Student: The target is an HPt domain-containing protein from Gillisia. Its site is mostly helical, with greasy leucine, isoleucine and phenylalanine side chains among charged ones. How does a nanobody cover the greasy parts while satisfying the charges?

The target sequence: MPELPTLDTIKEISSGDKKFEKRLVSIIKRELPLEIEQYNKDFEADSLKKVADIVHKLNHKINIFGLGEGSRKAVDFENELRSGSSEMKNEFDAILETMSRFLNTL

The starting nanobody: EVQLVESGGGLVQAGESLRLSCAASGSIKNALVAGWYRQPPGKQREGVAAIVLLVSDIYAESVKGRFAISKANAKNTVYLQMNSLRPEDTAVYYCKVADVHGAYWGQGTQVTVSS

Here is the predicted structure of the unmutated complex.
Amino acid sequence: MPELPTLDTIKEISSGDKKFEKRLVSIIKRELPLEIEQYNKDFEADSLKKVADIVHKLNHKINIFGLGEGSRKAVDFENELRSGSSEMKNEFDAILETMSRFLNTL
Amino acid sequence: EVQLVESGGGLVQAGESLRLSCAASGSIKNALVAGWYRQPPGKQREGVAAIVLLVSDIYAESVKGRFAISKANAKNTVYLQMNSLRPEDTAVYYCKVADVHGAYWGQGTQVTVSS
Repeated sequence: MPELPTLDTIKEISSGDKKFEKRLVSIIKRELPLEIEQYNKDFEADSLKKVADIVHKLNHKINIFGLGEGSRKAVDFENELRSGSSEMKNEFDAILETMSRFLNTL
Repeated sequence: EVQLVESGGGLVQAGESLRLSCAASGSIKNALVAGWYRQPPGKQREGVAAIVLLVSDIYAESVKGRFAISKANAKNTVYLQMNSLRPEDTAVYYCKVADVHGAYWGQGTQVTVSS
């Protein structure tokens, strides 16, 4: 079953305040592309330890969107990267694409 | 599981400063959110400032540039520095911490800003 992102965690953080909710979304809209850019740069440089560090950071945003299966895959990918392998890259990139598309609808 | 105790509220005049503290009974290092929310008289509770794990701090537009949120993980304490206070900042201020186990609120501390 395809997993879909949600705003449930963002709404919990905002505690019913729609303006605060929009503020948080705006911050994530700014930060996620920058983190993805850094991820791509570290990967192009074959700096797999640095990639693992940014994957760890990206995983917090994956969790904020309620992507539980995506988060499990992100943990596995992070561990793989720290062991010197990157077999799960395409799966992880698909998760990033899913988050980016969701954010653009907001 | 986590208990939160706010302090530092009081009665001040417009333009003055207050610092709120929120002492937690457990670790807040990995909290998803640690933040301050307020309920003005006769209004719904609204967000003021929050630290979200690995996200830039959030501020309500009305307080940006005047308020600063911080936390001291070693003291399990969240702070709200409130400068240039205005009468519209009058509210009960609540601390909130949320993690994977749930969300916890303090009992609130009254801040009253007279003109």

Tutor: All structures and binding effects here are inferred by computation, not observed. Numbering runs sequentially along each chain, without an antibody scheme. At the start, the binder's CDR2 lies across target F20, R23, L24 and I27 and reaches E31 and H60, while CDR1, CDR3 and the framework gather around target E12, I13 and S15.

Student: Take V33W/I58Y/K96Y. Binder V33 rests on target I13, I58 on F20, R23, L24 and I27, and K96 forms a salt bridge with E12 and hydrogen bonds to its backbone and S15.

Tutor: This ranks far worse than the start, with no reliable binding arrangement. Three aromatic rings may overcrowd the interface, and a charge pair is removed too.

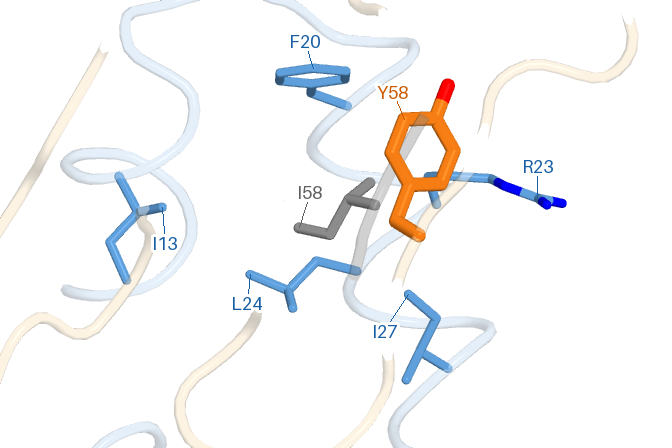
Binder I58Y near target F20, R23, L24 and I27, with the old side chain gray, the new one orange and target residues blue. Each close-up shows one of several predicted models, with close polar atoms joined by dashes; only those that persist from model to model count as bonds in the text.

Student: What about D57L/I58Y/K96Q? The additional position, binder D57, only grazes target I27.

Tutor: Predicted affinity is lower, so the start stays. The binder shifts: Y58 touches target F20 and R23 but misses L24 and I27, L57 brushes R23, and Q96 turns to I13 without a salt bridge. Poorer hydrophobic coverage and the missing charge could both contribute.

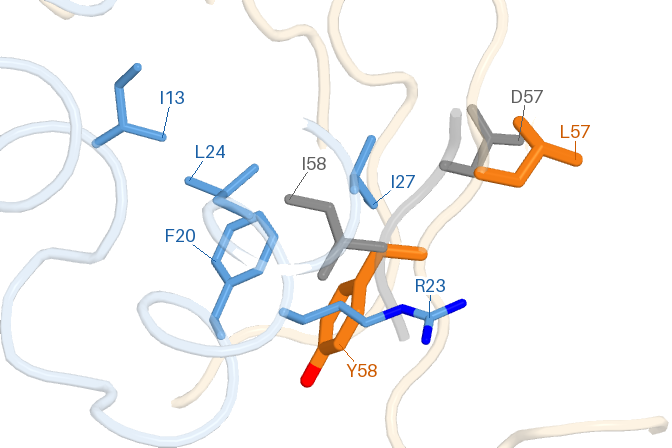
Binder I58Y and D57L near target F20, R23, L24 and I27.

Student: And I58V/A98V? Binder A98, in CDR3, has no lasting contact with the target.

Tutor: It ranks better and becomes the best design so far. V58 covers the same target residues as isoleucine with one carbon fewer, and V98 now leans on target E12. An easier fit or the added packing could be responsible; both changes carry forward.

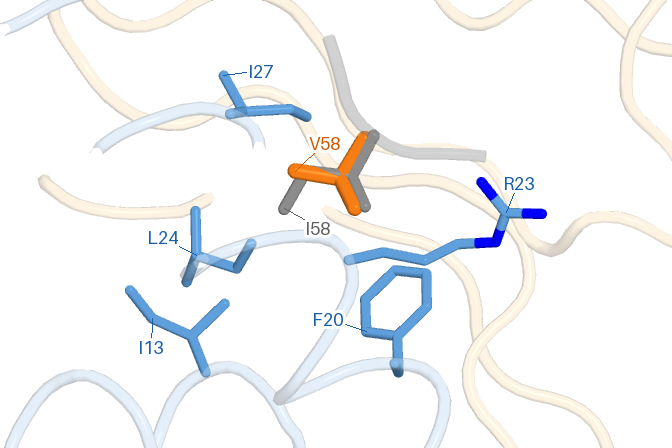
Binder I58V near target F20, R23, L24 and I27.

Student: From there, L32P/D57E/V58I? Binder L32 now has no steady partner, D57 grazes target I27, and V58 covers the patch around F20.

Tutor: The variant ranks far worse, and no dependable complex emerges. Isoleucine is accommodated in the starting design, so I suspect the other changes, especially proline, which restricts the backbone and could reshape CDR1.

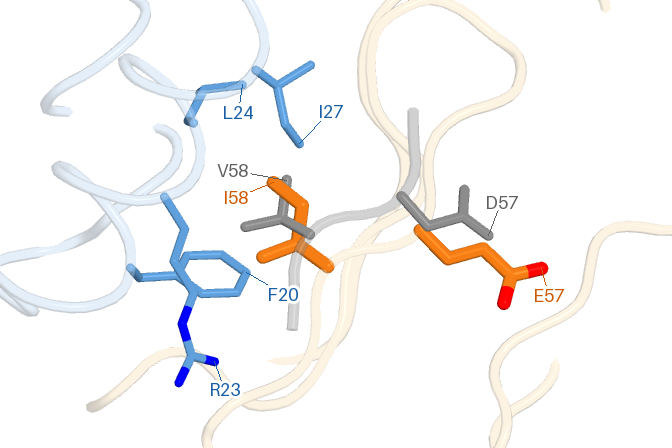
Binder V58I and D57E near target F20, R23, L24 and I27.

Student: How does A50L/D57L/V58I fare? Binder A50 sits against target F20, which V58 also touches.

Tutor: Predicted affinity is much lower. L50 and I58 keep their target partners and L57 finds none, but binder V52 moves from target I13 to L24, and S56 loses its backbone hydrogen bond to E31. Extra bulk over F20 may displace the loop.

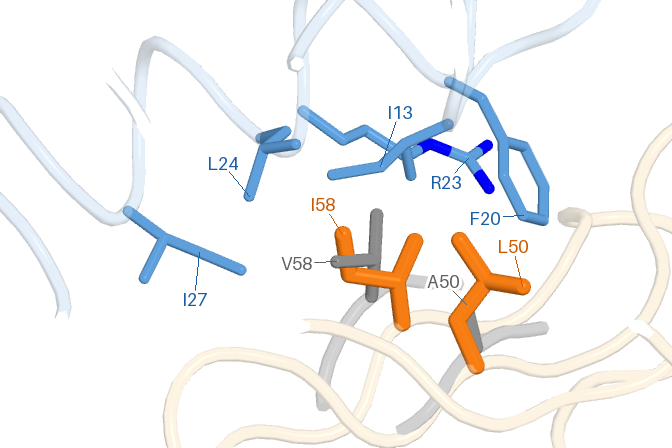
Binder V58I and A50L near target I13, F20, R23, L24 and I27.

Student: Consider L53I/L54I. Both binder leucines lie against target H60, and L54 also meets K57.

Tutor: That ranks far worse. The contacts persist, I54 adds a backbone hydrogen bond to target K61, and binder V55 reaches I27 and I28, so contacts don't explain the drop. Branching next to the backbone might strain the loop.

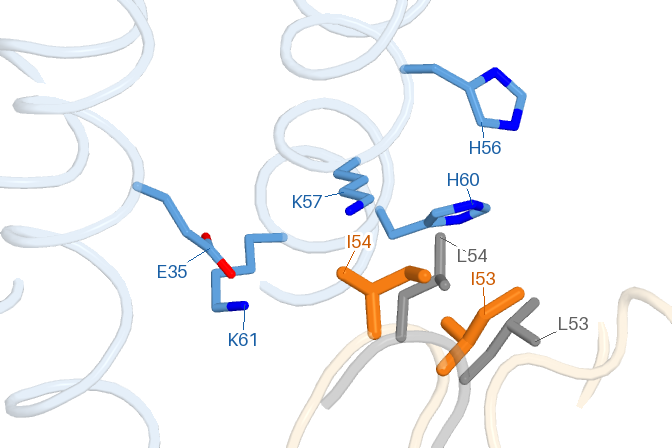
Binder L54I and L53I near target H56, K57, H60 and K61.

Student: What of L54H/D57L/V58M, replacing the binder residues on target K57 and H60, beside I27, and over the F20 patch?

Tutor: It ranks far below the best design so far. H54 hydrogen bonds to target H60 but leaves K57, L57 has no steady contact, and M58 still covers the patch. Binder E61 loses its salt bridge to target R23, and V52 leaves I13, suggesting that the new bond comes with poorer seating overall.

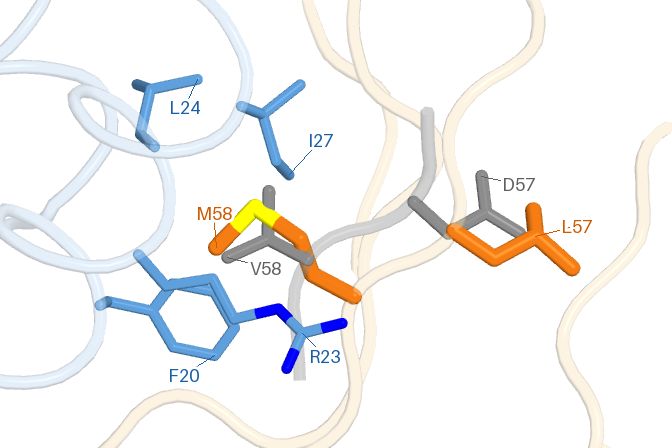
Binder V58M and D57L near target F20, R23, L24 and I27.

Student: And L32I/L53M? Binder L32 lacks a steady contact, while L53 touches target H60.

Tutor: Predicted affinity is essentially unchanged, and neither change is kept. I32 still has no regular partner and M53 still lies on target H60. Similar hydrophobic side chains seem to do similar jobs here.

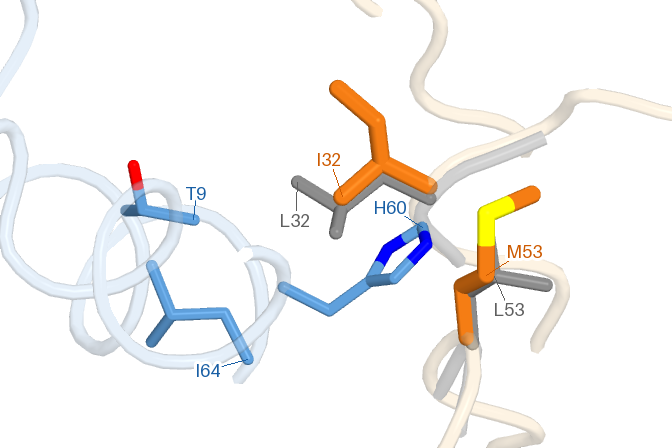
Binder L53M and L32I near target T9, H60 and I64.

Student: How about L53E/S56R? Besides the H60 contact, this involves binder S56, which hydrogen bonds to target E31 through both backbone and side chain.

Tutor: The pair ranks far worse. E53 stays on target H60, but R56 retains only the backbone bond and makes no salt bridge with E31. Binder V58 also loses target R23. A short hydroxyl may suit this spot better than a long cation, especially with target R30 nearby.

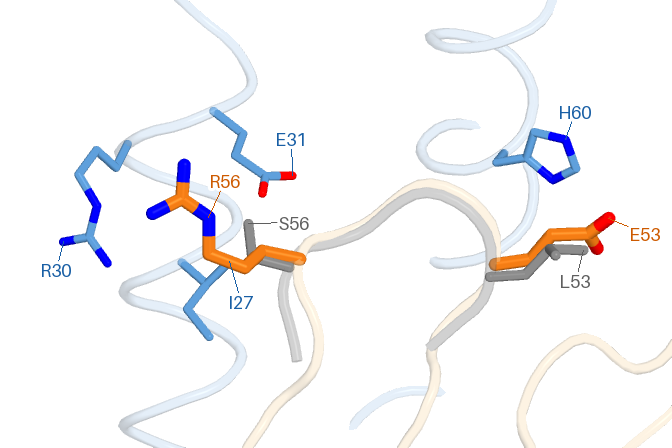
Binder S56R and L53E near target I27, R30, E31 and H60.

Student: Then L53D/L54F/K96Q? The binder leucines contact target H60, with L54 on K57 too, and K96 engages E12 and S15.

Tutor: Predicted affinity is lower. D53 keeps target H60, and F54 adds H56 and a backbone bond to K61. Q96, however, holds only the backbone of target E12. Losing the salt bridge and the S15 bond plausibly outweighs the ring's added coverage.

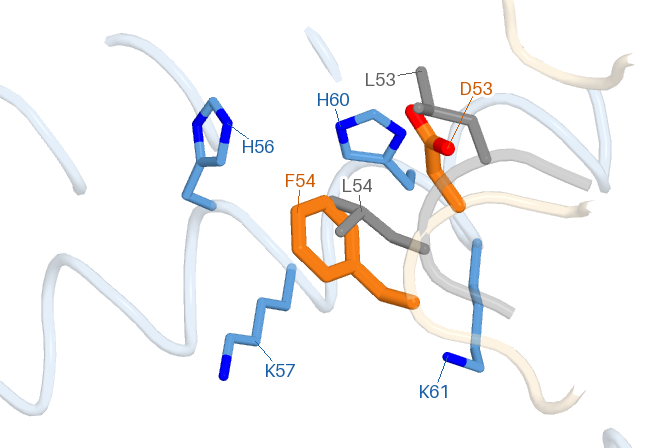
Binder L54F and L53D near target H56, K57, H60 and K61.

Student: What happens with V33W/S56R/V58Y, where the old binder residues meet target I13, E31 and the F20 patch, respectively?

Tutor: It ranks far worse, without a credible placement on the target. Three small interface residues all become large, so crowding is a reasonable guess, though none can be singled out.

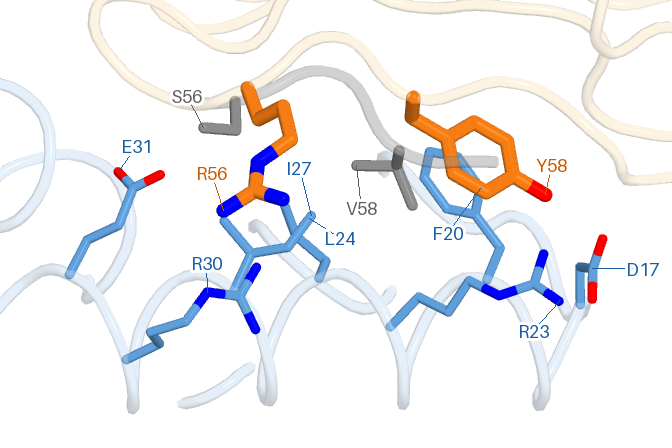
Binder V58Y and S56R near target F20, R23, L24, I27 and E31.

Student: And L32F/S56Y/Y59Q? Binder L32 has no steady partner, S56 bonds to target E31, and the backbone of Y59 bonds to R23.

Tutor: This too ranks far worse and gives no trustworthy complex. Glutamine could in principle keep a backbone bond, whereas tyrosine puts its hydroxyl much farther out than serine does. That may spoil the fit at target E31, but there are no contacts to confirm it.

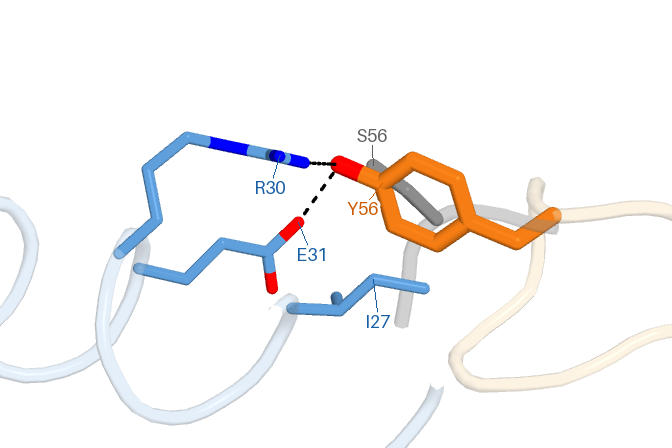
Binder S56Y near target I27, R30 and E31.

Student: Take L53F/D57E/V98P. Binder L53 touches target H60, D57 skims I27, and V98 rests on E12.

Tutor: Predicted affinity is much lower. F53 spreads across target I27, I28, H60, K61 and I64, while E57 still skims I27. P98 leaves E12 and only brushes I13, and binder Y37, V52 and L54 each lose a contact. The ring may win its space at the expense of the wider interface, or proline may distort CDR3.

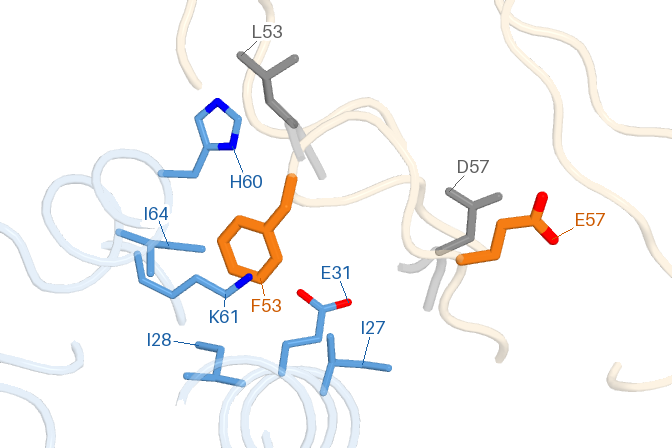
Binder L53F and D57E near target I27, I28, H60, K61 and I64.

Student: What about V33S/L54E/V100K? Binder V33 touches target I13, L54 lies on K57 and H60, and V100 has no steady contact.

Tutor: It ranks better, making it the best design so far. S33 keeps target I13, which binder V98 now reaches too. E54 keeps K57 and H60 and adds a backbone bond to K61, V55 gains I27 and I28, and K100 stays uninvolved. The K61 and V55 contacts also appear in losing variants, so they aren't sufficient. Glutamate may suit the lysine-rich surroundings, although no salt bridge appears and its effect isn't isolated.

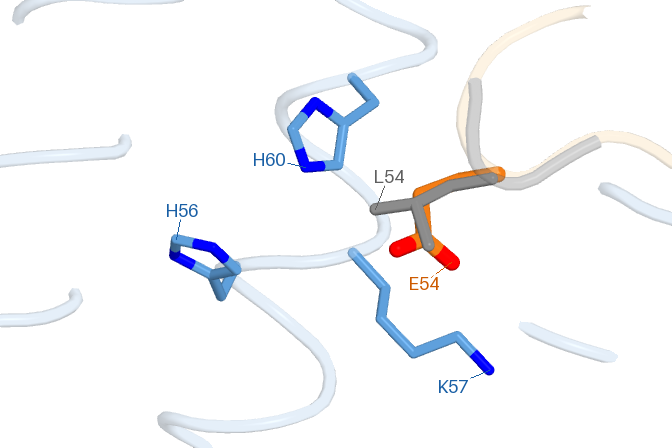
Binder L54E near target H56, K57 and H60.

Student: Building on that, D57L/Y59F/V98L? Binder D57 grazes target I27, Y59 bonds to R23 through its backbone, and V98 touches E12 and I13.

Tutor: This ranks worse. L57 and F59 behave like their predecessors, but L98 keeps only target E12, and binder E54 lets go of K57, H60 and K61. One of the changes may resettle CDR2, perhaps removing the aspartate, which could help shape the loop.

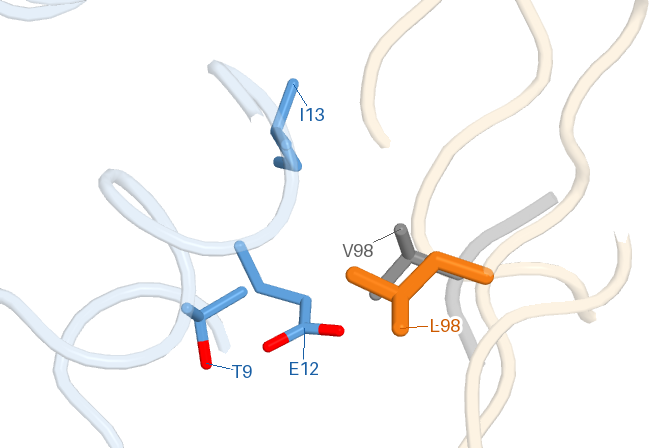
Binder V98L near target T9, E12 and I13.

Student: And L32P/A50F/V58A? Binder L32 now lightly touches target T9 and N63, A50 meets F20, and V58 covers F20, R23, L24 and I27.

Tutor: The ranking is far worse, with no reliable pose. Phenylalanine may crowd target F20, alanine may leave the patch underfilled, and proline may again disturb CDR1.

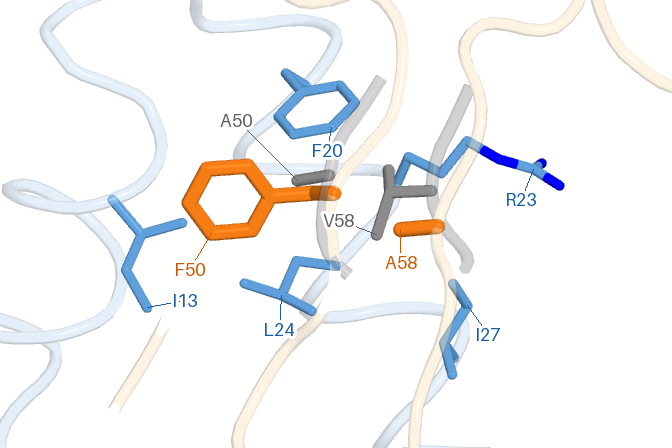
Binder V58A and A50F near target I13, F20, R23, L24 and I27.

Student: How does E54Q/S56N do? Binder E54 contacts target K57, H60 and K61, and S56 has its bonds to E31.

Tutor: Predicted affinity is much lower. Q54 hydrogen bonds to target H60 but leaves both lysines. N56 bonds to E31 and touches I27, without the backbone bond. Binder V52 loses target I13, and V55 loses I27 and I28. The amides seem to reposition the loop, and the lost negative charge may also matter.

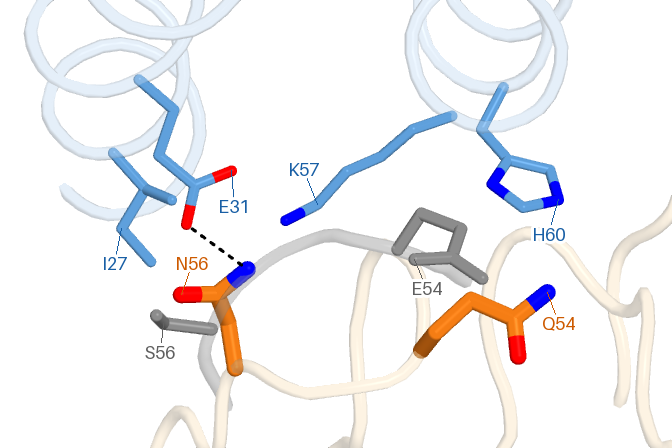
Binder E54Q and S56N near target I27, E31, K57 and H60.

Student: What about L53G/V55T/S56T? Binder L53 lies on target H60, V55 on I27 and I28, and S56 bonds to E31.

Tutor: It ranks better, and all three changes are kept. G53 only brushes target H60, T55 moves to K57, and T56 both hydrogen bonds to E31 and nestles against it, though the backbone bond goes. Binder E54 releases target K57 and K61, while L32 settles on T9 and N63 and V52 gains I64. Glycine may let the loop reseat while threonine preserves the hydroxyl, but the credit is shared.

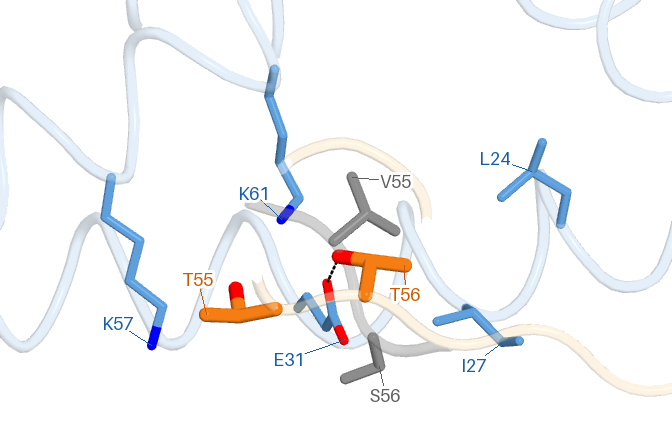
Binder V55T and S56T near target L24, I27, E31, K57 and K61, with the old binder laid onto the new pose.

Student: Which design comes out best overall?

Tutor: That one, combining V33S/L53G/L54E/V55T/S56T/I58V/A98V/V100K. It ranks far better than the start, and its interface is confidently predicted.

Its sequence: EVQLVESGGGLVQAGESLRLSCAASGSIKNALSAGWYRQPPGKQREGVAAIVGETTDVYAESVKGRFAISKANAKNTVYLQMNSLRPEDTAVYYCKVVDKHGAYWGQGTQVTVSS

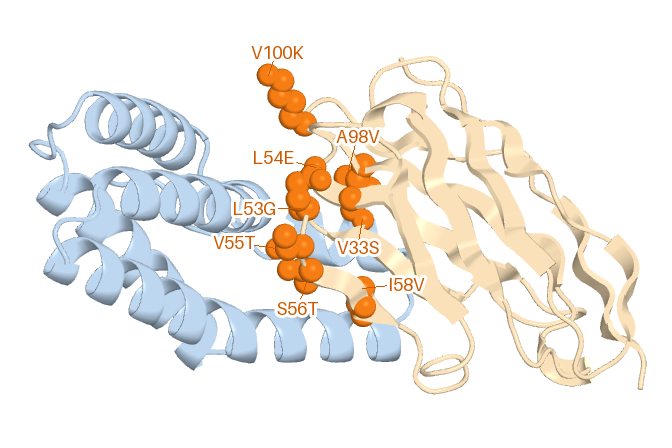
The whole final complex, with the target pale blue, the binder pale orange and side chains that differ from the start as orange spheres.

Student: So what does this target want from a binder?

Tutor: The predictions favor compact hydrophobic side chains at the center: binder A50 on target F20, V58 across F20, R23, L24 and I27, and V52 on I13, L24 and I64. Every variant in which V52 leaves I13 ranks worse. Binder S33, Y37 and V98 also cover target I13.

Around that center, they favor matched polar partners: binder K96 for target E12 and S15, binder E61 for R23, and a small hydroxyl side chain at binder 56 for E31. The backbones of binder G47 and Y59 bond to target D17 and R23. Near target K57 and H60, the preferred binder loop has glycine, glutamate and threonine at 53 to 55.

They disfavor variants with bulky residues at binder 33, 50 or 56, tyrosine at 58, proline at 32 or 98, or a replacement for D57 or K96. Because the changes come in groups, these are patterns rather than separate verdicts, and extra contacts alone are a poor guide to predicted affinity.